Mutational analysis of a minibinder designed against L-ectoine synthase

The target was L-ectoine synthase from Planctomycetota, or possibly one domain of it, with the sequence: MFVKSPEQVKSVEMDMPGVKGVTMQLMIGREDGAPNFAMRLFTVEANGHTPLHSHNYEHEVMVVSGEGQVTGGVDGGTIRPIKGGDVIFMPANETHQFRNTGSGELKFMCLVPVSFDCGKGECAVTPGS

The starting design was an 85-residue minibinder: GEMERLVDALERFLRRQMRRRTGRRADDLSEQEKQRLANEIYGDPEDRREVYRIFKQLGFSEEYFRYFQMFAYSLYSFIKNYRAQ

The two are predicted to dock like this:
Amino acid sequence: MFVKSPEQVKSVEMDMPGVKGVTMQLMIGREDGAPNFAMRLFTVEANGHTPLHSHNYEHEVMVVSGEGQVTGGVDGGTIRPIKGGDVIFMPANETHQFRNTGSGELKFMCLVPVSFDCGKGECAVTPGS
Amino acid sequence: GEMERLVDALERFLRRQMRRRTGRRADDLSEQEKQRLANEIYGDPEDRREVYRIFKQLGFSEEYFRYFQMFAYSLYSFIKNYRAQ
């Protein structure tokens, strides 16, 4: 087993279309021996947001700190406030987005299938799950 | 620029795979069908390896691709959001 603090993990800015003020840290993944799930920590700056999109797997999310909104529901038509300590279940194929509506940073942890983590130096040969 | 070339290459790749899987042109598919197919394509290990090759051919590092893949951005939505800017 191991224990590490977020300060020990590299933060990477996700400079992509439809994304504003988002960094991601790869907390736990394939290199750690995780067989099923990888864990990411997102930090969203004030007025920042993740992409508005959907995919064929669910999200299980815990808000670590801060305040914001989550978009979800049919066709992205529902907006709910979120804050530190809240948990969010986002069904597969539901259009969603996280937005920081507070004045500080919004931080949330999110899981993905470990098959999304090709590990260090293995992206060309890593099979999916 | 560099992002435009990436988006163009990914769109060509997705359109090719959609035709291979359905026998239909992507333009003849609904938005819902295209989104679902793109997610299925990116879920396939062989297709993910081809996406990696596209990034590599365009000069993106393996580390950049790892973070892109772990961000788990829907390829269909990534392309759409680029085009909408």

All structures and binding outcomes described here were computed, and none was tested by experiment.

The R66Y/N81F mutant was predicted to lower affinity relative to its parent, the best design so far, here the starting one. In the binder's fourth helix, Arg66 had formed salt bridges with target Glu31 and Asp117 and lain against Leu26, Cys118 and Gly119; tyrosine kept only Leu26. Phe81, in the fifth helix, added target Leu52 to the Pro17 and Gly18 contacts of asparagine. The lost charge pairing was a plausible cause, although the two mutations were not separated here.

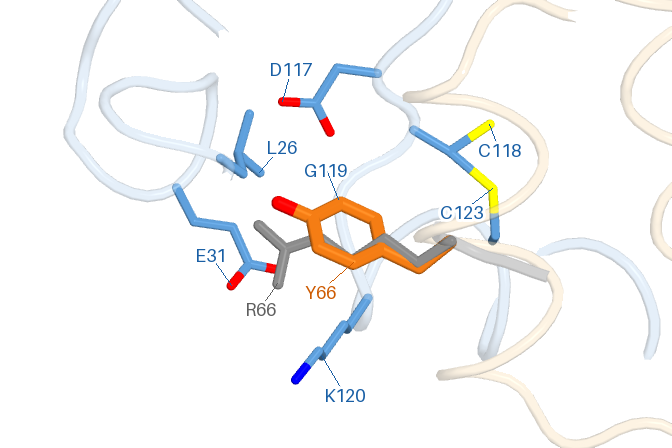
R66Y near target Leu26, Glu31 and Asp117, with the old side chain in gray, the new one in orange and target residues in blue. Here and below, any dashes link polar atoms that lie close in one sampled model; the discussion ignores those that don't recur across predictions.

The predicted effect of R66L on binding was unfavorable. Leucine only grazed target Asp117 and gave up both salt bridges, and small gains elsewhere did not compensate. Since neither tyrosine nor leucine can pair with a carboxylate, this acidic patch appeared to call for a positive charge.

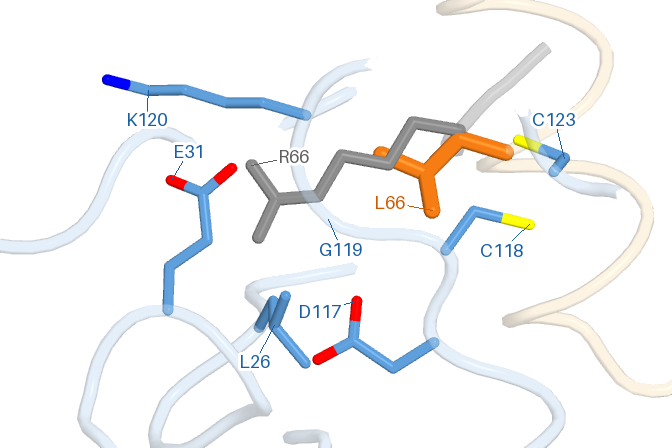
R66L near target Leu26, Glu31 and Asp117.

The modelled affinity of Q69F was higher than that of the parent. Gln69, in the fourth helix, had touched target Phe116 and hydrogen-bonded to its backbone. Phenylalanine gave up that bond but lay against Phe116, Cys118 and Cys123, while binder Met70 gained target Ala38 and binder Ala72 gained Tyr57. Covering these nonpolar side chains was probably worth more than the hydrogen bond. This mutant became the parent.

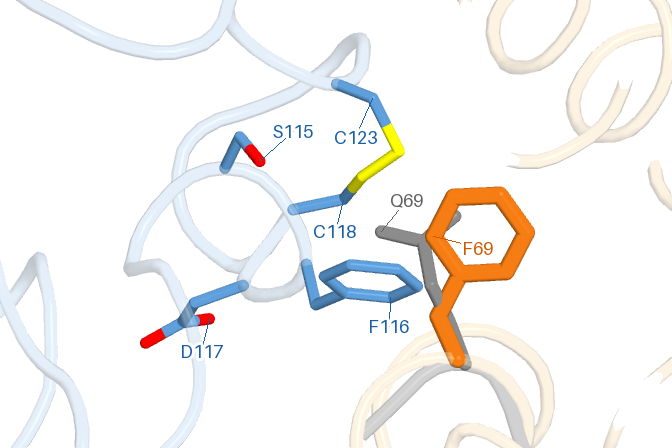
Q69F beside target Phe116, Cys118 and Cys123.

Q32R/F65I was predicted to enhance affinity. In the second helix, Arg32 brushed target Asp75, where glutamine had made no lasting contact. In the fourth, Ile65 lost the contacts of phenylalanine with target Cys118 and Cys123, and binder Phe69 and Ala72 parted from target Phe116 and Tyr57, respectively. These changes did not explain the gain, and neither mutation could be credited alone. Both were carried into the new parent.

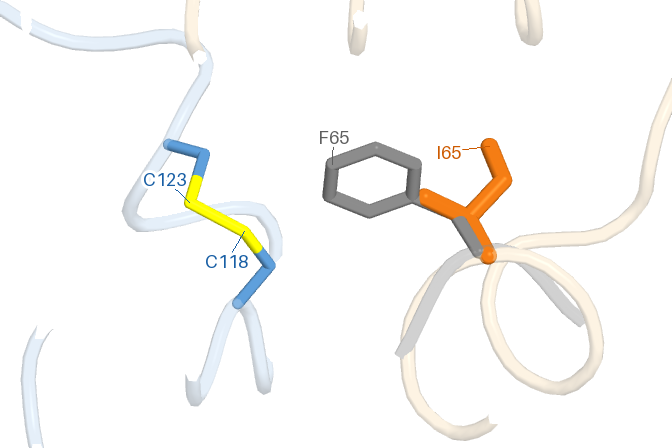
F65I with target Cys118 and Cys123.

The computed effect of Q35M on binding was neutral, and the parent was retained. Gln35, in the second helix, had hydrogen-bonded to target Ser54, which methionine scarcely reached. That bond therefore seemed dispensable.

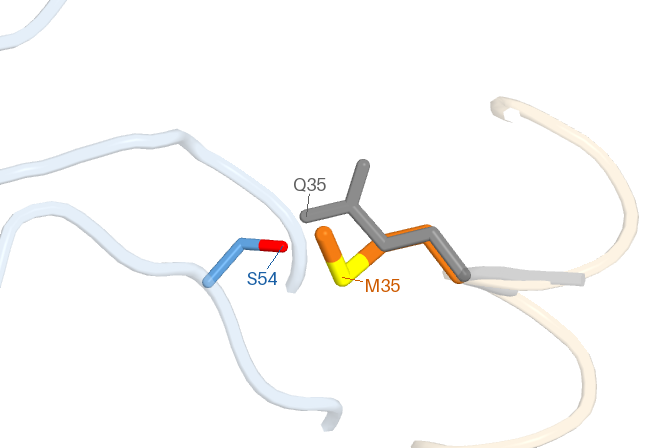
Q35M beside target Ser54.

G43A/F71L had a lower predicted affinity than the parent. Binder position 43, in the second helix, only skimmed target Asn56 as either residue. Phe71, at the end of the fourth helix, had sat among target Met14, Met16, Val19, Met24, Phe42 and Pro51. Leucine kept the backbone hydrogen bond to target Arg40 but no longer reached Val19 or Pro51. Poorer filling of this hydrophobic pocket was a likely cause, though G43A may have contributed.

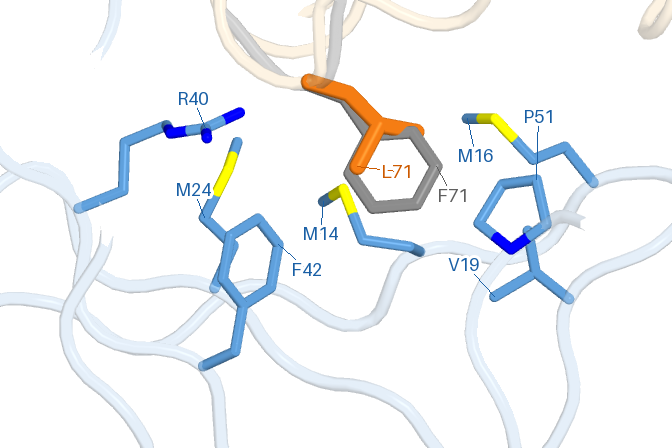
F71L among target Met14, Met16, Val19, Met24, Phe42 and Pro51.

M70Q/A72G was computed to weaken binding. Met70, in the fourth helix, had contacted target Leu26, Ala38, Val112, Phe116 and Asp117. Glutamine gained Met24 and a hydrogen bond to Asp117 but lost Ala38, Val112 and Phe116, suggesting that an amide suited this largely nonpolar site poorly. In the following loop, Gly72 exchanged alanine's contact with target Phe116 for a backbone hydrogen bond to Tyr57.

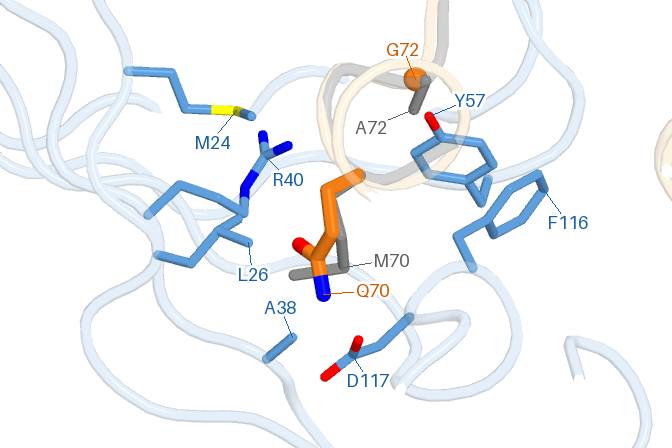
M70Q/A72G with target Leu26, Ala38, Tyr57, Phe116 and Asp117.

The predicted effect of A72G alone was negligible, so the parent stood. Glycine again traded target Phe116 for the bond to Tyr57. This pointed to M70Q as the main source of the preceding loss.

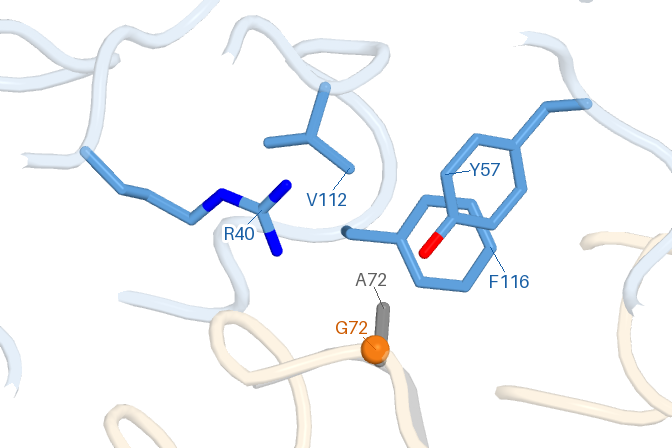
A72G near target Tyr57 and Phe116.

The modelled affinity of E62Q matched that of the parent, and the mutation was not kept. Glu62, in the fourth helix, had made only marginal contact with target Gly121. Glutamine hydrogen-bonded to the backbone of Gly119, and binder Tyr52 gained target Cys118. An exposed hydrogen bond competes with water, which may explain the lack of benefit.

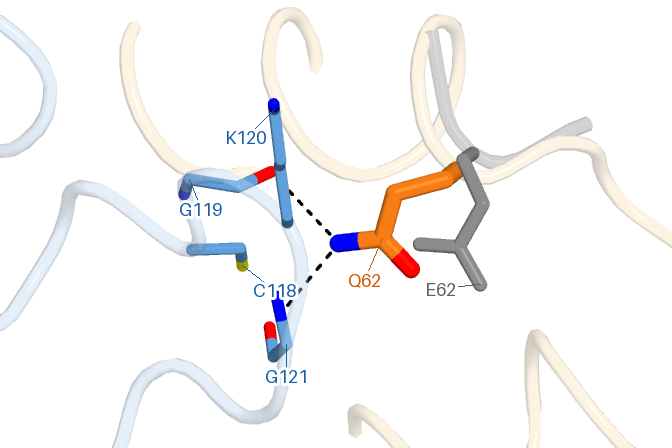
E62Q near target Gly119 and Gly121.

R49F was predicted to preserve affinity and was not adopted. Arg49, in the third helix, had rested against target Cys123 and Val125, whereas phenylalanine met Gly121, and binder Arg66 lost target Gly119. One surface contact apparently substituted for another.

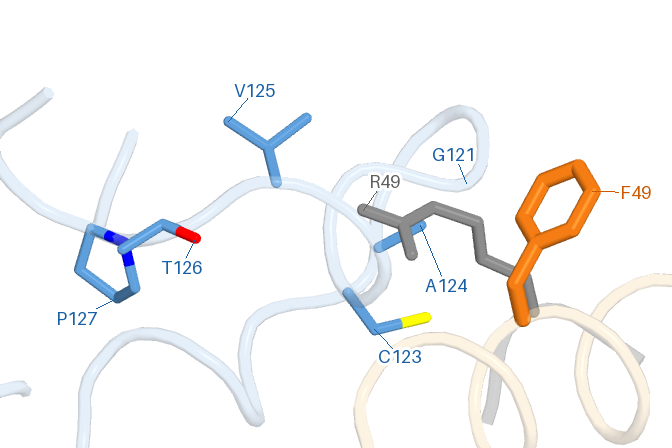
R49F near target Gly121, Cys123 and Val125.

The computed effect of R53K was neutral, leaving the parent in place. Arg53, also in the third helix, had no persistent partner, while lysine touched target Val125. The charge was conserved, and the added contact seemed to be worth little.

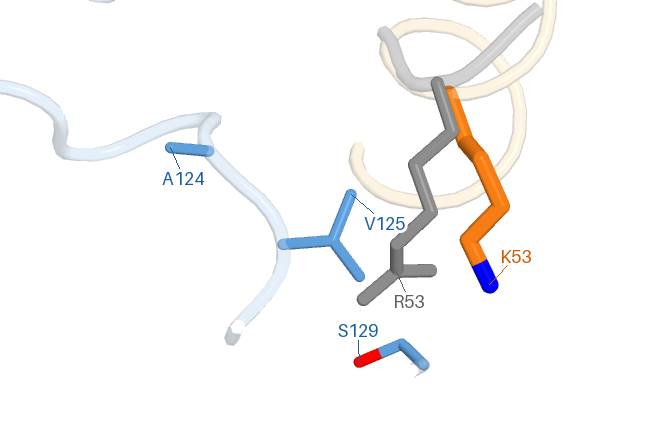
R53K near target Val125.

The predicted affinity of R49Y was about the same as the parent's, and it too was set aside. Like phenylalanine, tyrosine exchanged target Cys123 and Val125 for Gly121, and binder Arg66 lost Gly119. Binder Arg48 gained target Cys118, Cys123 and a hydrogen bond to the Ser115 backbone, without net benefit. Position 49 thus appeared to accept basic and aromatic residues equally.

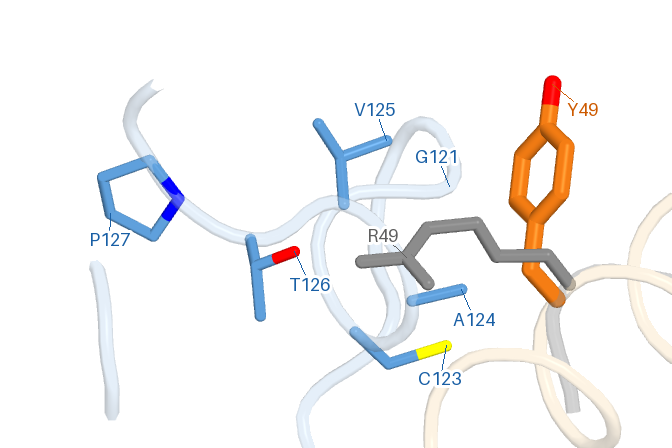
R49Y near target Gly121, Cys123 and Val125.

Y67K was computed to leave affinity essentially unchanged and was not retained. Tyr67, in the fourth helix, had covered target Val12, Met24 and Leu26. Lysine kept Val12, reached Met14 and hydrogen-bonded to the Glu13 backbone, while binder Met70 lost target Phe116. The aliphatic stem of lysine may have partly replaced the ring.

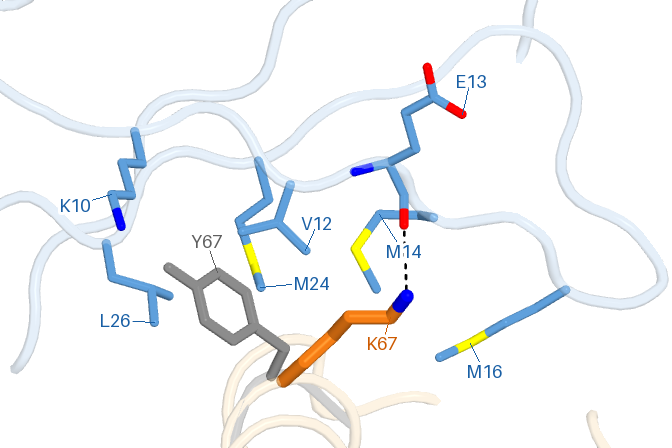
Y67K with target Val12, Glu13, Met14, Met24 and Leu26.

The predicted effect of Y67R was likewise neutral, and the parent remained. Arginine touched only target Val12, and binder Arg66 lost target Gly119. All three residues at position 67 reached Val12, so the ring's contacts with Met24 and Leu26 appeared optional.

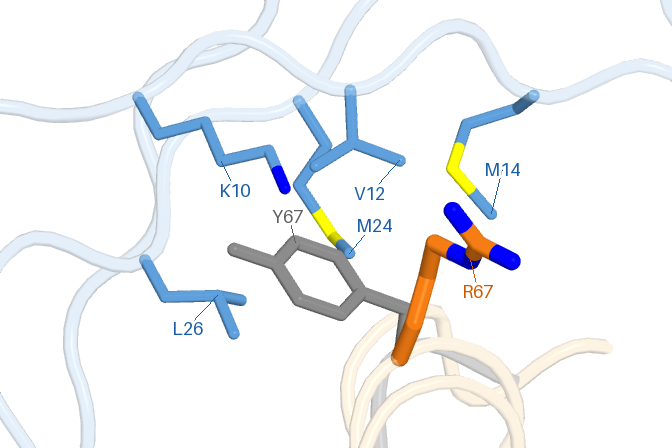
Y67R with target Val12, Met24 and Leu26.

The modelled affinity of N39Y was far lower than that of the parent. Asn39, in the second helix, had hydrogen-bonded to both the backbone and side chain of target Ser54 and touched His55. Tyrosine lay against His55 and Asn56 but made neither bond. A compact amide can donate and accept hydrogen bonds at close range, and the bulky ring probably could not reproduce that geometry.

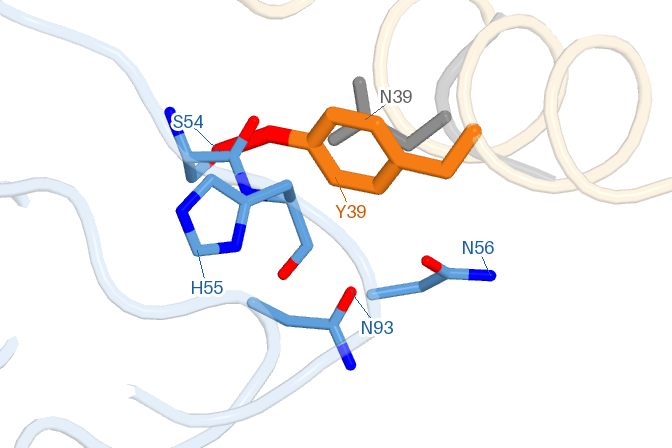
N39Y beside target Ser54, His55 and Asn56.

A72S was predicted to maintain affinity and was not carried forward. Serine kept alanine's contact with target Phe116 and added hydrogen bonds to Arg40 and Tyr57. As with glycine, new polar contacts brought no evident gain, suggesting that any of these small residues would serve.

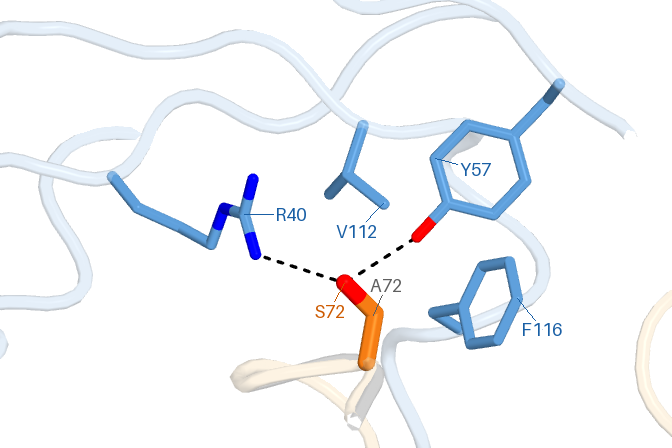
A72S with target Arg40, Tyr57 and Phe116.

The computed effect of R36L/Y52A was neutral, and the parent was kept. Leu36, in the second helix, met target Asn93, where arginine had lacked a stable partner, and binder Asn39 gained a hydrogen bond to Asn93. In the third helix, Ala52 retained target Cys123 but lost tyrosine's contacts with Gly121 and Ala124. Either both mutations mattered little or their effects cancelled.

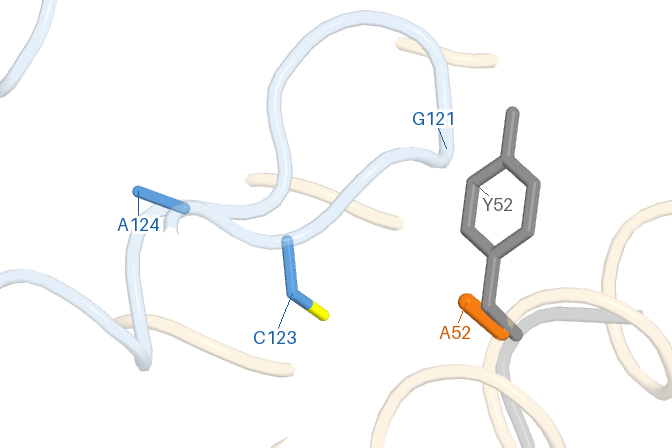
Y52A near target Gly121, Cys123 and Ala124.

G43A/M70Q had a far lower predicted affinity than the parent. Binder Ala43 again only skimmed target Asn56. Gln70 hydrogen-bonded to target Asp117 and the Phe116 backbone but lost the nonpolar contacts with Ala38, Val112 and Phe116. Binder Asn39 also lost its bond to the target Ser54 side chain, and binder Phe71 its bond to Arg40. The loss exceeded that of M70Q/A72G, hinting that G43A added a cost, although it was never tested alone.

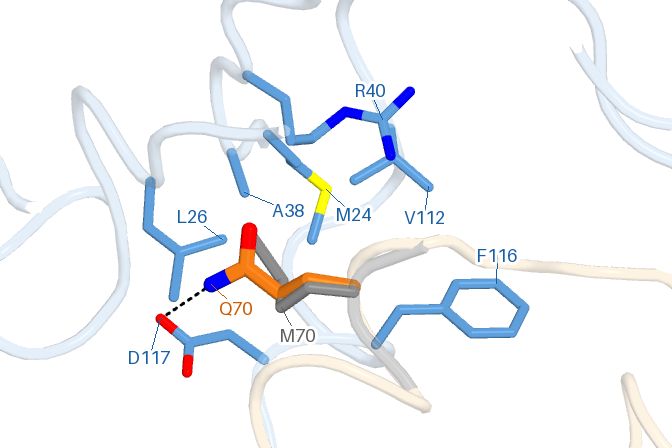
M70Q with target Leu26, Ala38, Val112, Phe116 and Asp117.

M70R was predicted to lower affinity. Arginine formed a salt bridge with target Asp117, a backbone hydrogen bond with Phe116 and a contact with Met24, but like glutamine it lost the packing against Ala38, Val112 and Phe116. Binder Arg66 also lost target Leu26 and Gly119. Polar partners apparently could not replace the hydrophobic fit of methionine.

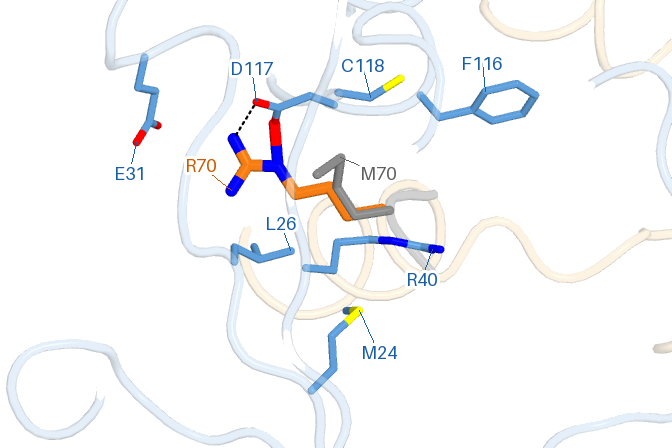
M70R with target Leu26, Phe116 and Asp117.

The best design overall carried Q32R/F65I/Q69F. Its interface was modelled with confidence, and its predicted binding was far better than that of the starting design. Its sequence was: GEMERLVDALERFLRRQMRRRTGRRADDLSEREKQRLANEIYGDPEDRREVYRIFKQLGFSEEYIRYFFMFAYSLYSFIKNYRAQ

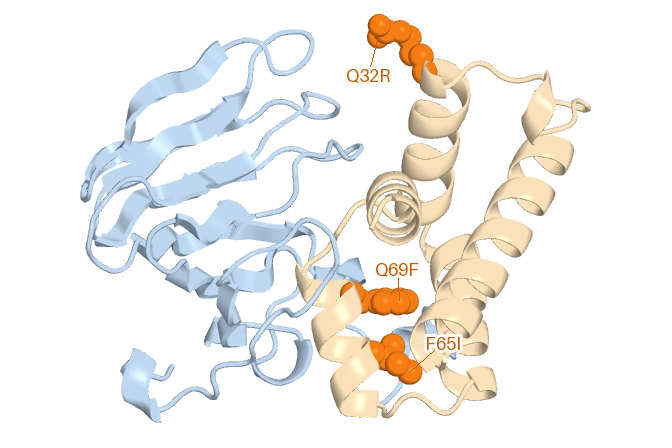
The final complex, with the target in pale blue, the binder in pale orange and the side chains that differ from the start as orange spheres.

Taken together, the predictions favored a hydrophobic core on the binder's fourth helix: phenylalanine at 69 against target Cys118 and Cys123, methionine at 70 against Leu26, Ala38, Val112 and Phe116, and probably phenylalanine at 71 in the pocket lined by Met14, Met16, Met24 and Phe42. They also favored two polar anchors, binder Arg66 opposite target Glu31 and Asp117, and binder Asn39 bonded to target Ser54. Arg32 and Ile65 were favored as a pair, for reasons the contacts left unclear. Binder positions 35, 49, 53, 62, 67 and 72 tolerated the substitutions tried, and extra hydrogen bonds there brought no predicted gain. The changes to avoid were an uncharged residue at 66, a polar or charged one at 70, a bulky ring at 39 and, less certainly, a smaller side chain at 71 or the replacement of Gly43.